# Mutating a nanobody against an Xcc1710-like domain

The target was an Xcc1710-like domain-containing protein from unclassified Gammaproteobacteria.

Target sequence: MELVKEKTDVNIINAWENRRILVNEKWYTSNFIISKEKIIPNWSCATIEEICIENLSLMADQNPEIILIGTGKDQILINPEIARFFNQKKIGIEIMNTPSACRTYNLLAHELRKVVAGIII

Starting nanobody, numbered sequentially rather than by an antibody scheme: EVQLQESGGGLVQAGGSLRLSCAASGRTSSIKIMGWFRQAPGKEREFVAEILLSYGITYYADSVKGRFTISRDNAKNTVYLQMNSLKPEDTAVYYCAAIVLGRGIERYWGQGTQVTVSS

Predicted complex (target, then binder):
């Protein structure tokens, strides 16, 4: 049965709970990177303080229009030089708490925008 | 350039119901998400519910699932929050929010409407 698969074969975040996030039919309990086409588990950025150009390279290598970062429960600002570095490559960076990032990722995926999100659980 | 006007707040007894409305004006065709946040005294503003306007997809905070329902009337550029089985813990100022997608992500807020649930 191909109920909804053909029209929605992009990755969508279906639920988020304390310490775990459901993507499609799999629960993730560690930080991960998600785009419409792939999921990279075990993102090495363990905390928001570890965000740097190297940690973002896995997302930037997918040539997205927008990088979203879900920072866990708190809103945190990143180093402006990191944002400027990616803006020069025409990549927007948006930072928000993880529940907001999940909802925003789903919107962008439904809008067929090229988005990559790094999610800290 | 997006204006949000909430209405429907008030005083209600525990177990009662209220329906909030939020009417959008201005660049309403650019709005992609509308929803509700709330802020109780001494607490930070928290997410309540959102709806993706073009898709009808809804999200709820765990604390309100099964009791609150967000809905839309796209012809009126309005969203509603039906709040049933209200508890004193639901007492807060409820803020309408809208997200517009341009080159980035823009969020707009209404002025808020007070909901008070008495025991």

All structures and effects on binding here were computed rather than measured, with each outcome judged from a predicted interface.

## 1. Leu52Asn

Leu52, in the binder's CDR2, rested against target Leu107. With Leu52Asn, affinity was predicted to rise, and this design became the incumbent, the base for further mutations. Asn52 only grazed Leu107, and binder Tyr55 lost its hydrogen bonds to target His110 and Glu111, so the contacts did not explain the gain.

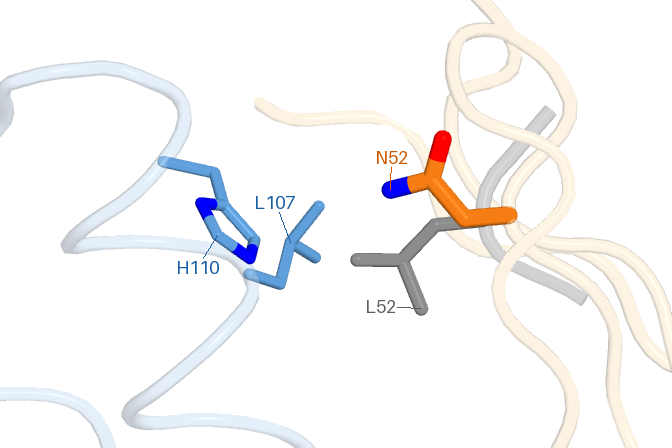
Leu52Asn, with the old side chain in gray, the new one in orange, and target Leu107 and His110 in blue. These views use one predicted model apiece and draw its polar contacts as dashes; only those that persist from model to model count as bonds in the text.

## 2. Leu101Met

Leu101 in CDR3 nestled against target Leu107, Leu108 and Glu111. When Leu101Met was modeled, the complex was greatly destabilized, so leucine stayed. No reliable pose emerged. This largely hydrophobic patch may prefer a compact, branched side chain to a longer, flexible one.

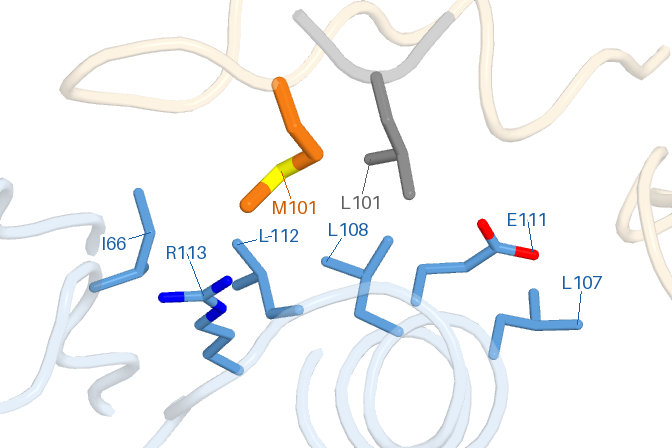
Leu101Met near target Leu107, Leu108 and Glu111.

## 3. Tyr59Arg

Tyr59 in CDR2 lay against target Trp16 and Arg103 and hydrogen-bonded to Asn106. With Tyr59Arg in place, the modeled binder fell far short of the incumbent. Its placement was uncertain, but a positive charge beside target Arg103 was plausibly unfavorable.

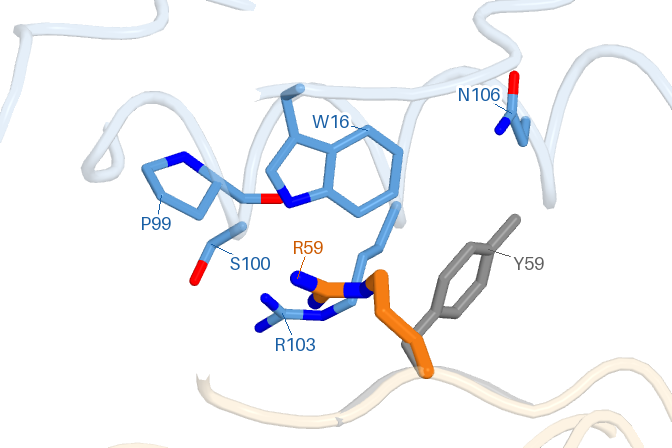
Tyr59Arg overlaid on the earlier pose, near target Trp16, Arg103 and Asn106.

## 4. Lys32Tyr and Asn52Ala

Lys32 in CDR1 formed a salt bridge with target Glu111, while binder Asn52 grazed target Leu107. Predicted affinity fell sharply with the pair, and neither was kept. The model found no convincing pose. Losing the salt bridge was a plausible cause, though neither mutation was tested alone.

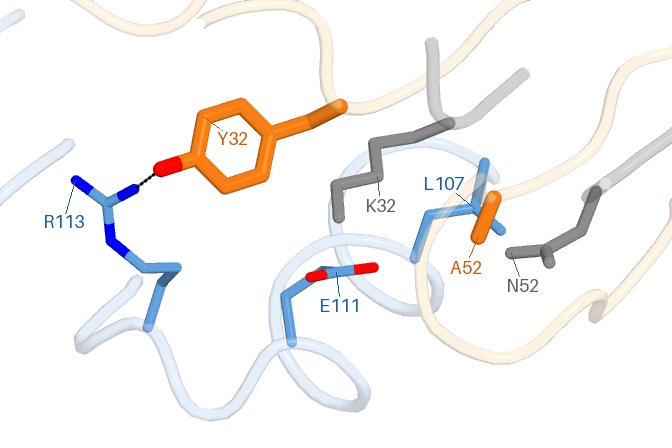
Lys32Tyr and Asn52Ala near target Leu107, Glu111 and Arg113.

## 5. Gly104Thr

Gly104 in CDR3 brushed target Ile66. Modeling Gly104Thr destabilized the complex, so glycine stayed. Threonine only skimmed target Ile66 and Glu94. Binder Tyr55 gained contact with target His110, but binder Leu101 lost target Leu107, suggesting that the branched residue disturbed the loop.

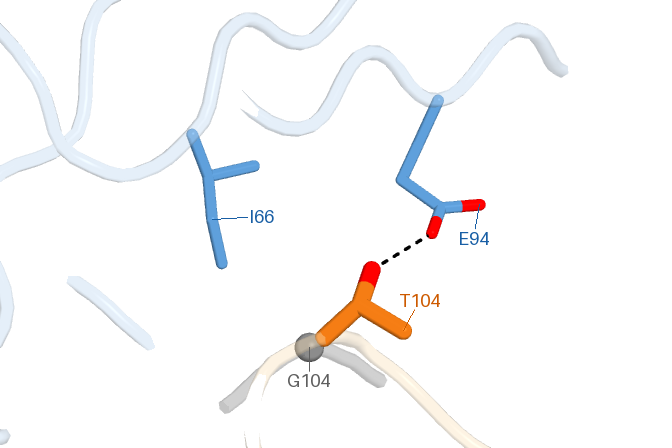
Gly104Thr beside target Ile66 and Glu94.

## 6. Ile105Phe

Ile105 in CDR3 leaned on target Glu94. Carrying Ile105Phe, the binder was predicted to underperform the incumbent. The ring kept that contact and CDR2 gained hydrogen bonds, but binder Leu101 lost target Leu107 and Glu111, and a CDR3 backbone hydrogen bond to target Arg113 disappeared. The added bulk probably shifted CDR3.

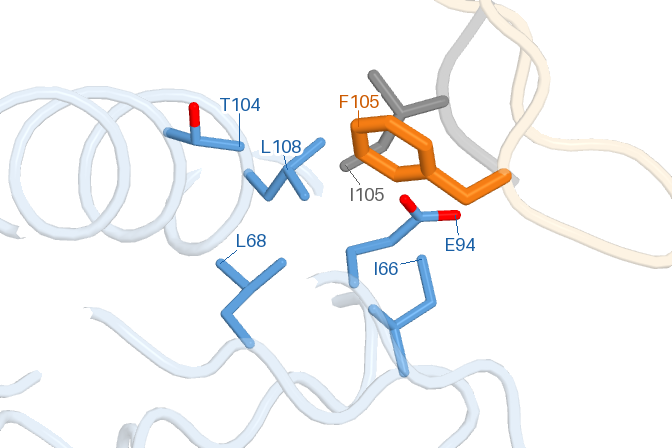
Ile105Phe near target Glu94, Thr104 and Leu108.

## 7. Arg107Trp

Binder Arg107, in CDR3, had no consistent contact with the target. Arg107Trp was predicted to lower affinity greatly and was dropped. No dependable pose emerged, and there was no direct contact whose loss could explain the result.

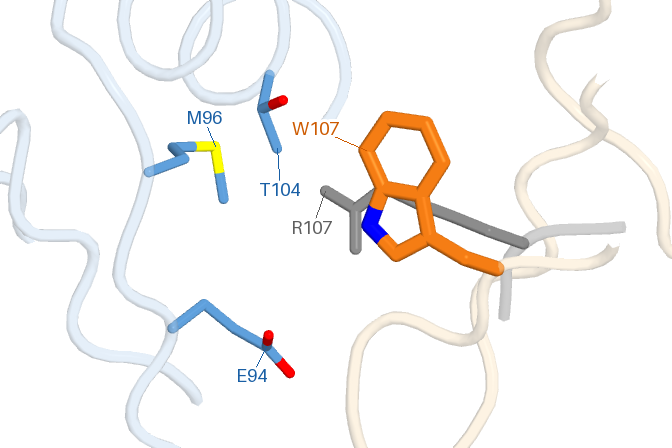
Arg107Trp near target Glu94, Met96 and Thr104.

## 8. Tyr59Lys

Binder Tyr59 still engaged target Trp16, Arg103 and Asn106. When Tyr59Lys was modeled, the complex was severely destabilized, and tyrosine stayed. The binder could not be placed reliably. As with arginine, trading an aromatic ring for a cation probably suited this site poorly.

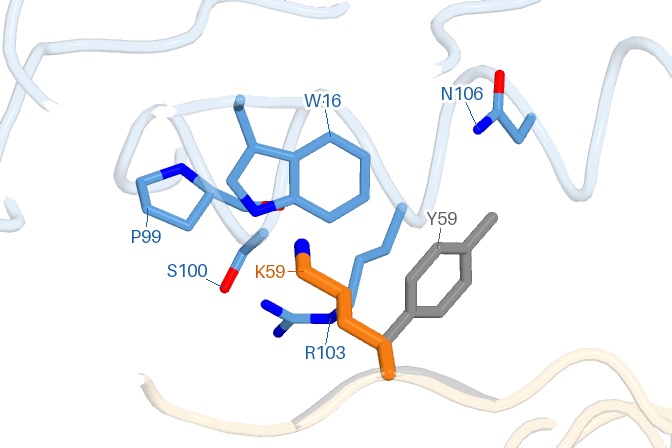
Tyr59Lys overlaid on the earlier pose, near target Trp16, Arg103 and Asn106.

## 9. Tyr55Arg

Tyr55 in CDR2 made only glancing contact with target His110. With Tyr55Arg in place, the binder was predicted to outbind the incumbent and replaced it. Arginine lay against His110 and hydrogen-bonded to its backbone, perhaps because a long, flexible donor reached the carbonyl more easily.

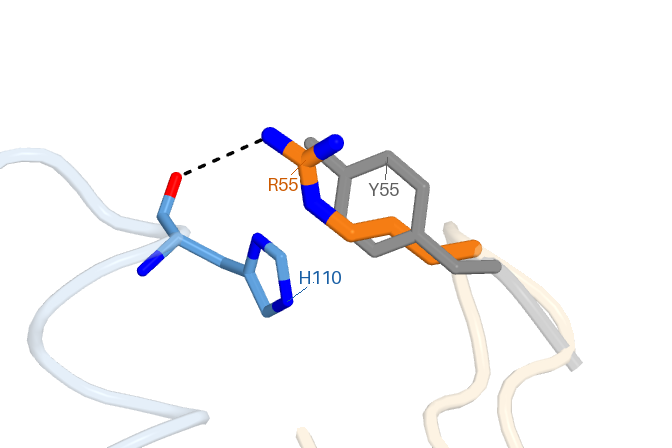
Tyr55Arg beside target His110.

## 10. Tyr59Phe

Binder Tyr59 combined ring packing with a hydrogen bond to target Asn106. Predicted affinity dropped steeply with Tyr59Phe, which was discarded. The ring still met target Trp16 and Arg103, but the hydrogen bond vanished and binder Ile57 lost target His110. Since only the hydroxyl was removed, it likely helped anchor this region.

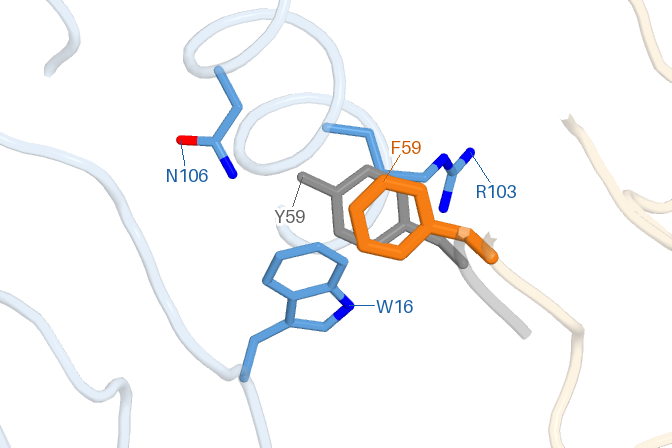
Tyr59Phe with target Trp16, Arg103 and Asn106.

## 11. Ile33Asp and Asn52Phe

Ile33 in CDR1 sat against target Leu107, which binder Asn52 scarcely reached. Modeled together, Ile33Asp and Asn52Phe stabilized the complex, giving a new incumbent. Phe52 spread across target Asn106, Leu107 and His110, while binder Asp33 kept the Leu107 contact and Ile99 gained one. The ring's broader coverage of the helix may have helped, but the mutations' contributions were not separated.

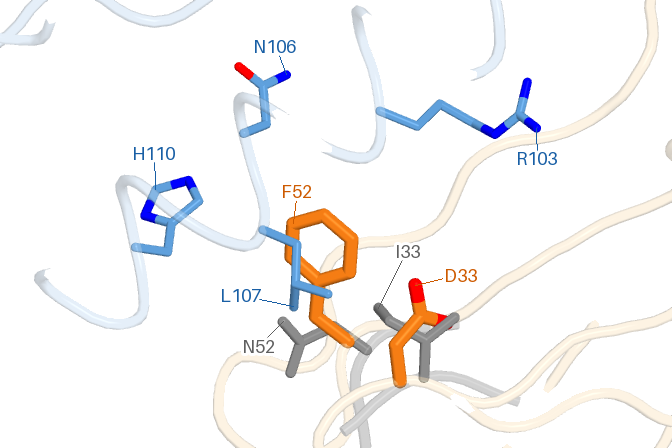
Ile33Asp and Asn52Phe near target Asn106, Leu107 and His110.

## 12. Phe52Tyr

Binder Phe52 covered target Asn106, Leu107 and His110. With Phe52Tyr, the modeled binder roughly matched the incumbent, which was retained. Tyrosine added packing and a hydrogen bond with target Glu111 but gave up Asn106, apparently an even trade.

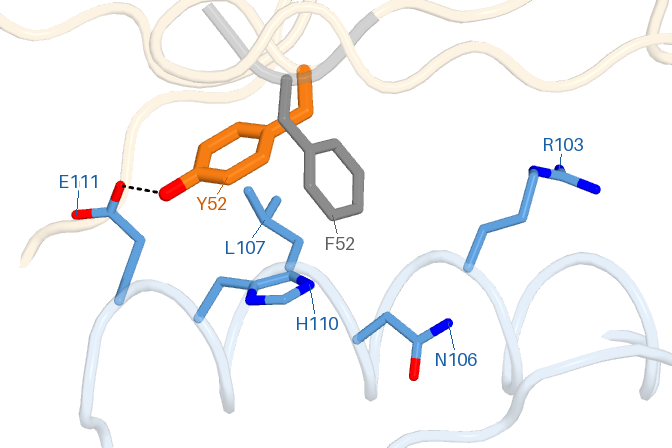
Phe52Tyr with target Asn106, Leu107, His110 and Glu111.

## 13. Phe52Leu and Leu101Phe

Binder Phe52 spanned target Asn106, Leu107 and His110, and binder Leu101 met target Leu107, Leu108 and Glu111. The pair was predicted to cut affinity sharply and was rejected. Leu52 reached only Leu107. Phe101 added target Arg113, but binder Gly102 lost its backbone hydrogen bond to that residue, and binder Lys32 lost its packing against Glu111. Reduced coverage at 52, crowding at 101 or both could have been responsible.

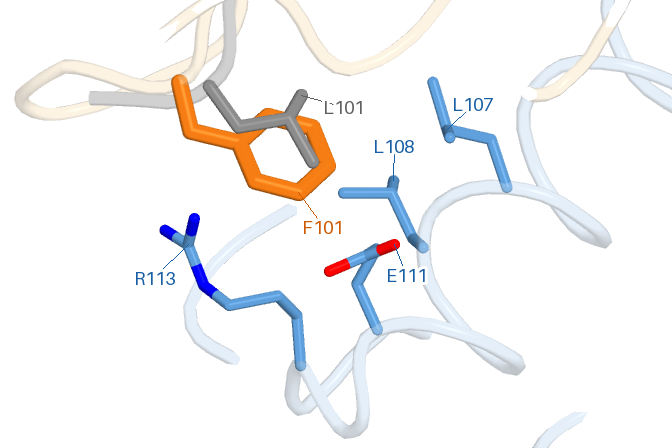
Leu101Phe with target Leu107, Leu108, Glu111 and Arg113.

## 14. Ile105Val

Binder Ile105 contacted target Glu94. When Ile105Val was modeled, the complex was essentially unaffected, and isoleucine stayed. Valine added a backbone hydrogen bond to Glu94 and touched target Thr104 and Leu108. A smaller branched residue seemed tolerated, though the extra contacts brought no clear benefit.

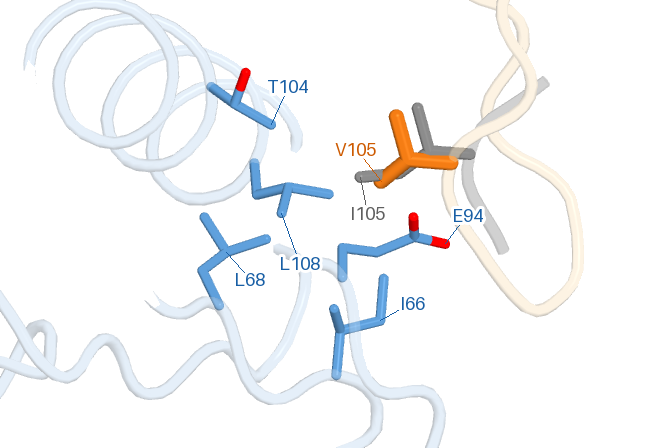
Ile105Val with target Glu94, Thr104 and Leu108.

## 15. Phe52Asp and Ile57Tyr

In CDR2, Phe52 and Ile57 both met target His110, with Phe52 also covering Asn106 and Leu107. With both mutations in place, the binder was predicted to trail the incumbent badly. No trustworthy pose emerged. A carboxylate beside hydrophobic Leu107 may have been costly, as may the extra bulk at 57.

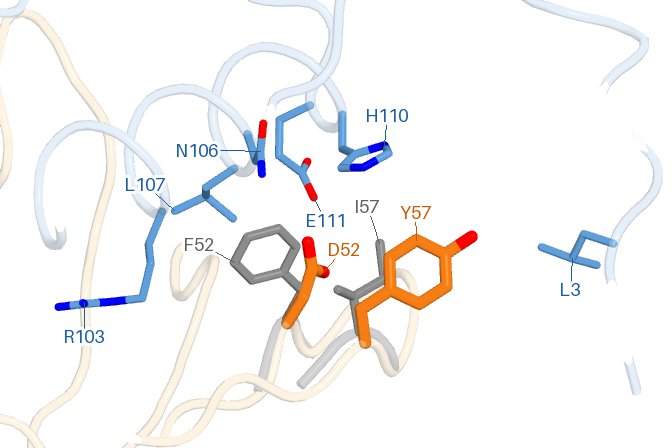
Phe52Asp and Ile57Tyr overlaid on the earlier pose, near target Asn106, Leu107 and His110.

## 16. Ile57His and Ile105Pro

Binder Ile57 and Ile105 rested on target His110 and Glu94, respectively. Computed affinity fell steeply with the pair, so both isoleucines stayed. His57 hydrogen-bonded to target Glu6 and His110, and Pro105 touched target Glu94 and Thr104, but binder Leu101 lost target Leu107. Proline may have distorted CDR3, although histidine could have shared the blame.

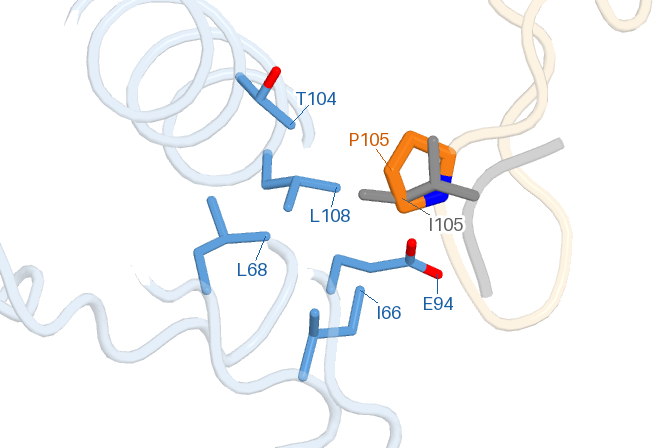
Ile105Pro near target Glu94 and Thr104.

## 17. Glu50Asp and Arg103Phe

Glu50 in CDR2 formed a salt bridge with target Arg103. The binder's own Arg103, in CDR3, brushed target Ile66 and Arg113. Modeling both mutations left the complex about as stable, and the incumbent stayed.

Asp50 lost the salt bridge, while Phe103 lay against target Lys90, Ile91 and Gly92 and made a backbone hydrogen bond to Arg113. Target Leu107 gained binder Lys32 but lost Leu101. These gains and losses may have canceled.

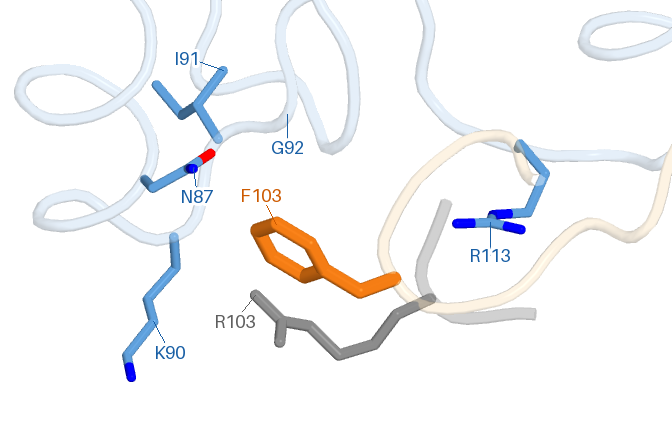
Binder Arg103Phe near target Lys90, Ile91, Gly92 and Arg113.

## What the predictions favored

Design 11 was best overall, carrying Ile33Asp, Leu52Phe and Tyr55Arg relative to the start. It was predicted to bind far better than the starting nanobody, with a confidently modeled interface.

Final sequence: EVQLQESGGGLVQAGGSLRLSCAASGRTSSIKDMGWFRQAPGKEREFVAEIFLSRGITYYADSVKGRFTISRDNAKNTVYLQMNSLKPEDTAVYYCAAIVLGRGIERYWGQGTQVTVSS

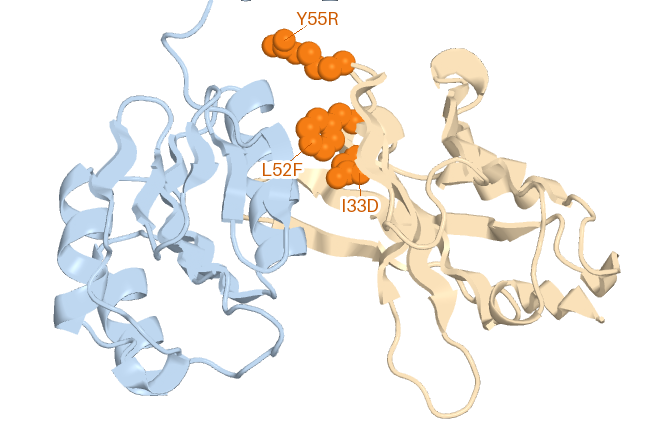
The final complex, with the target in pale blue, the binder in pale orange and side chains that differ from the start as orange spheres.

The predictions favored covering the target's helical face from Arg103 to Glu111. Binder Asp33, Phe52, Ile99 and Leu101 surrounded target Leu107, with either phenylalanine or tyrosine suiting position 52 and leucine preferred at 101. Binder Ile57 covered target His110. Arginine was favored at 55, although its contacts were not evident in the final interface.

Around that core, the models favored binder Tyr59, hydroxyl included, at target Asn106. They also retained salt bridges from binder Lys32 and Glu50 to target Glu111 and Arg103, though the latter was dispensable alongside Arg103Phe. CDR3 did best with Gly104, Arg107, and isoleucine or valine at 105.

The predictions argued against cations or phenylalanine at binder position 59, methionine at 101, and added bulk at 104, 105 or 107. Replacing Lys32 or Ile57 also looked risky, but that evidence came only from paired mutations.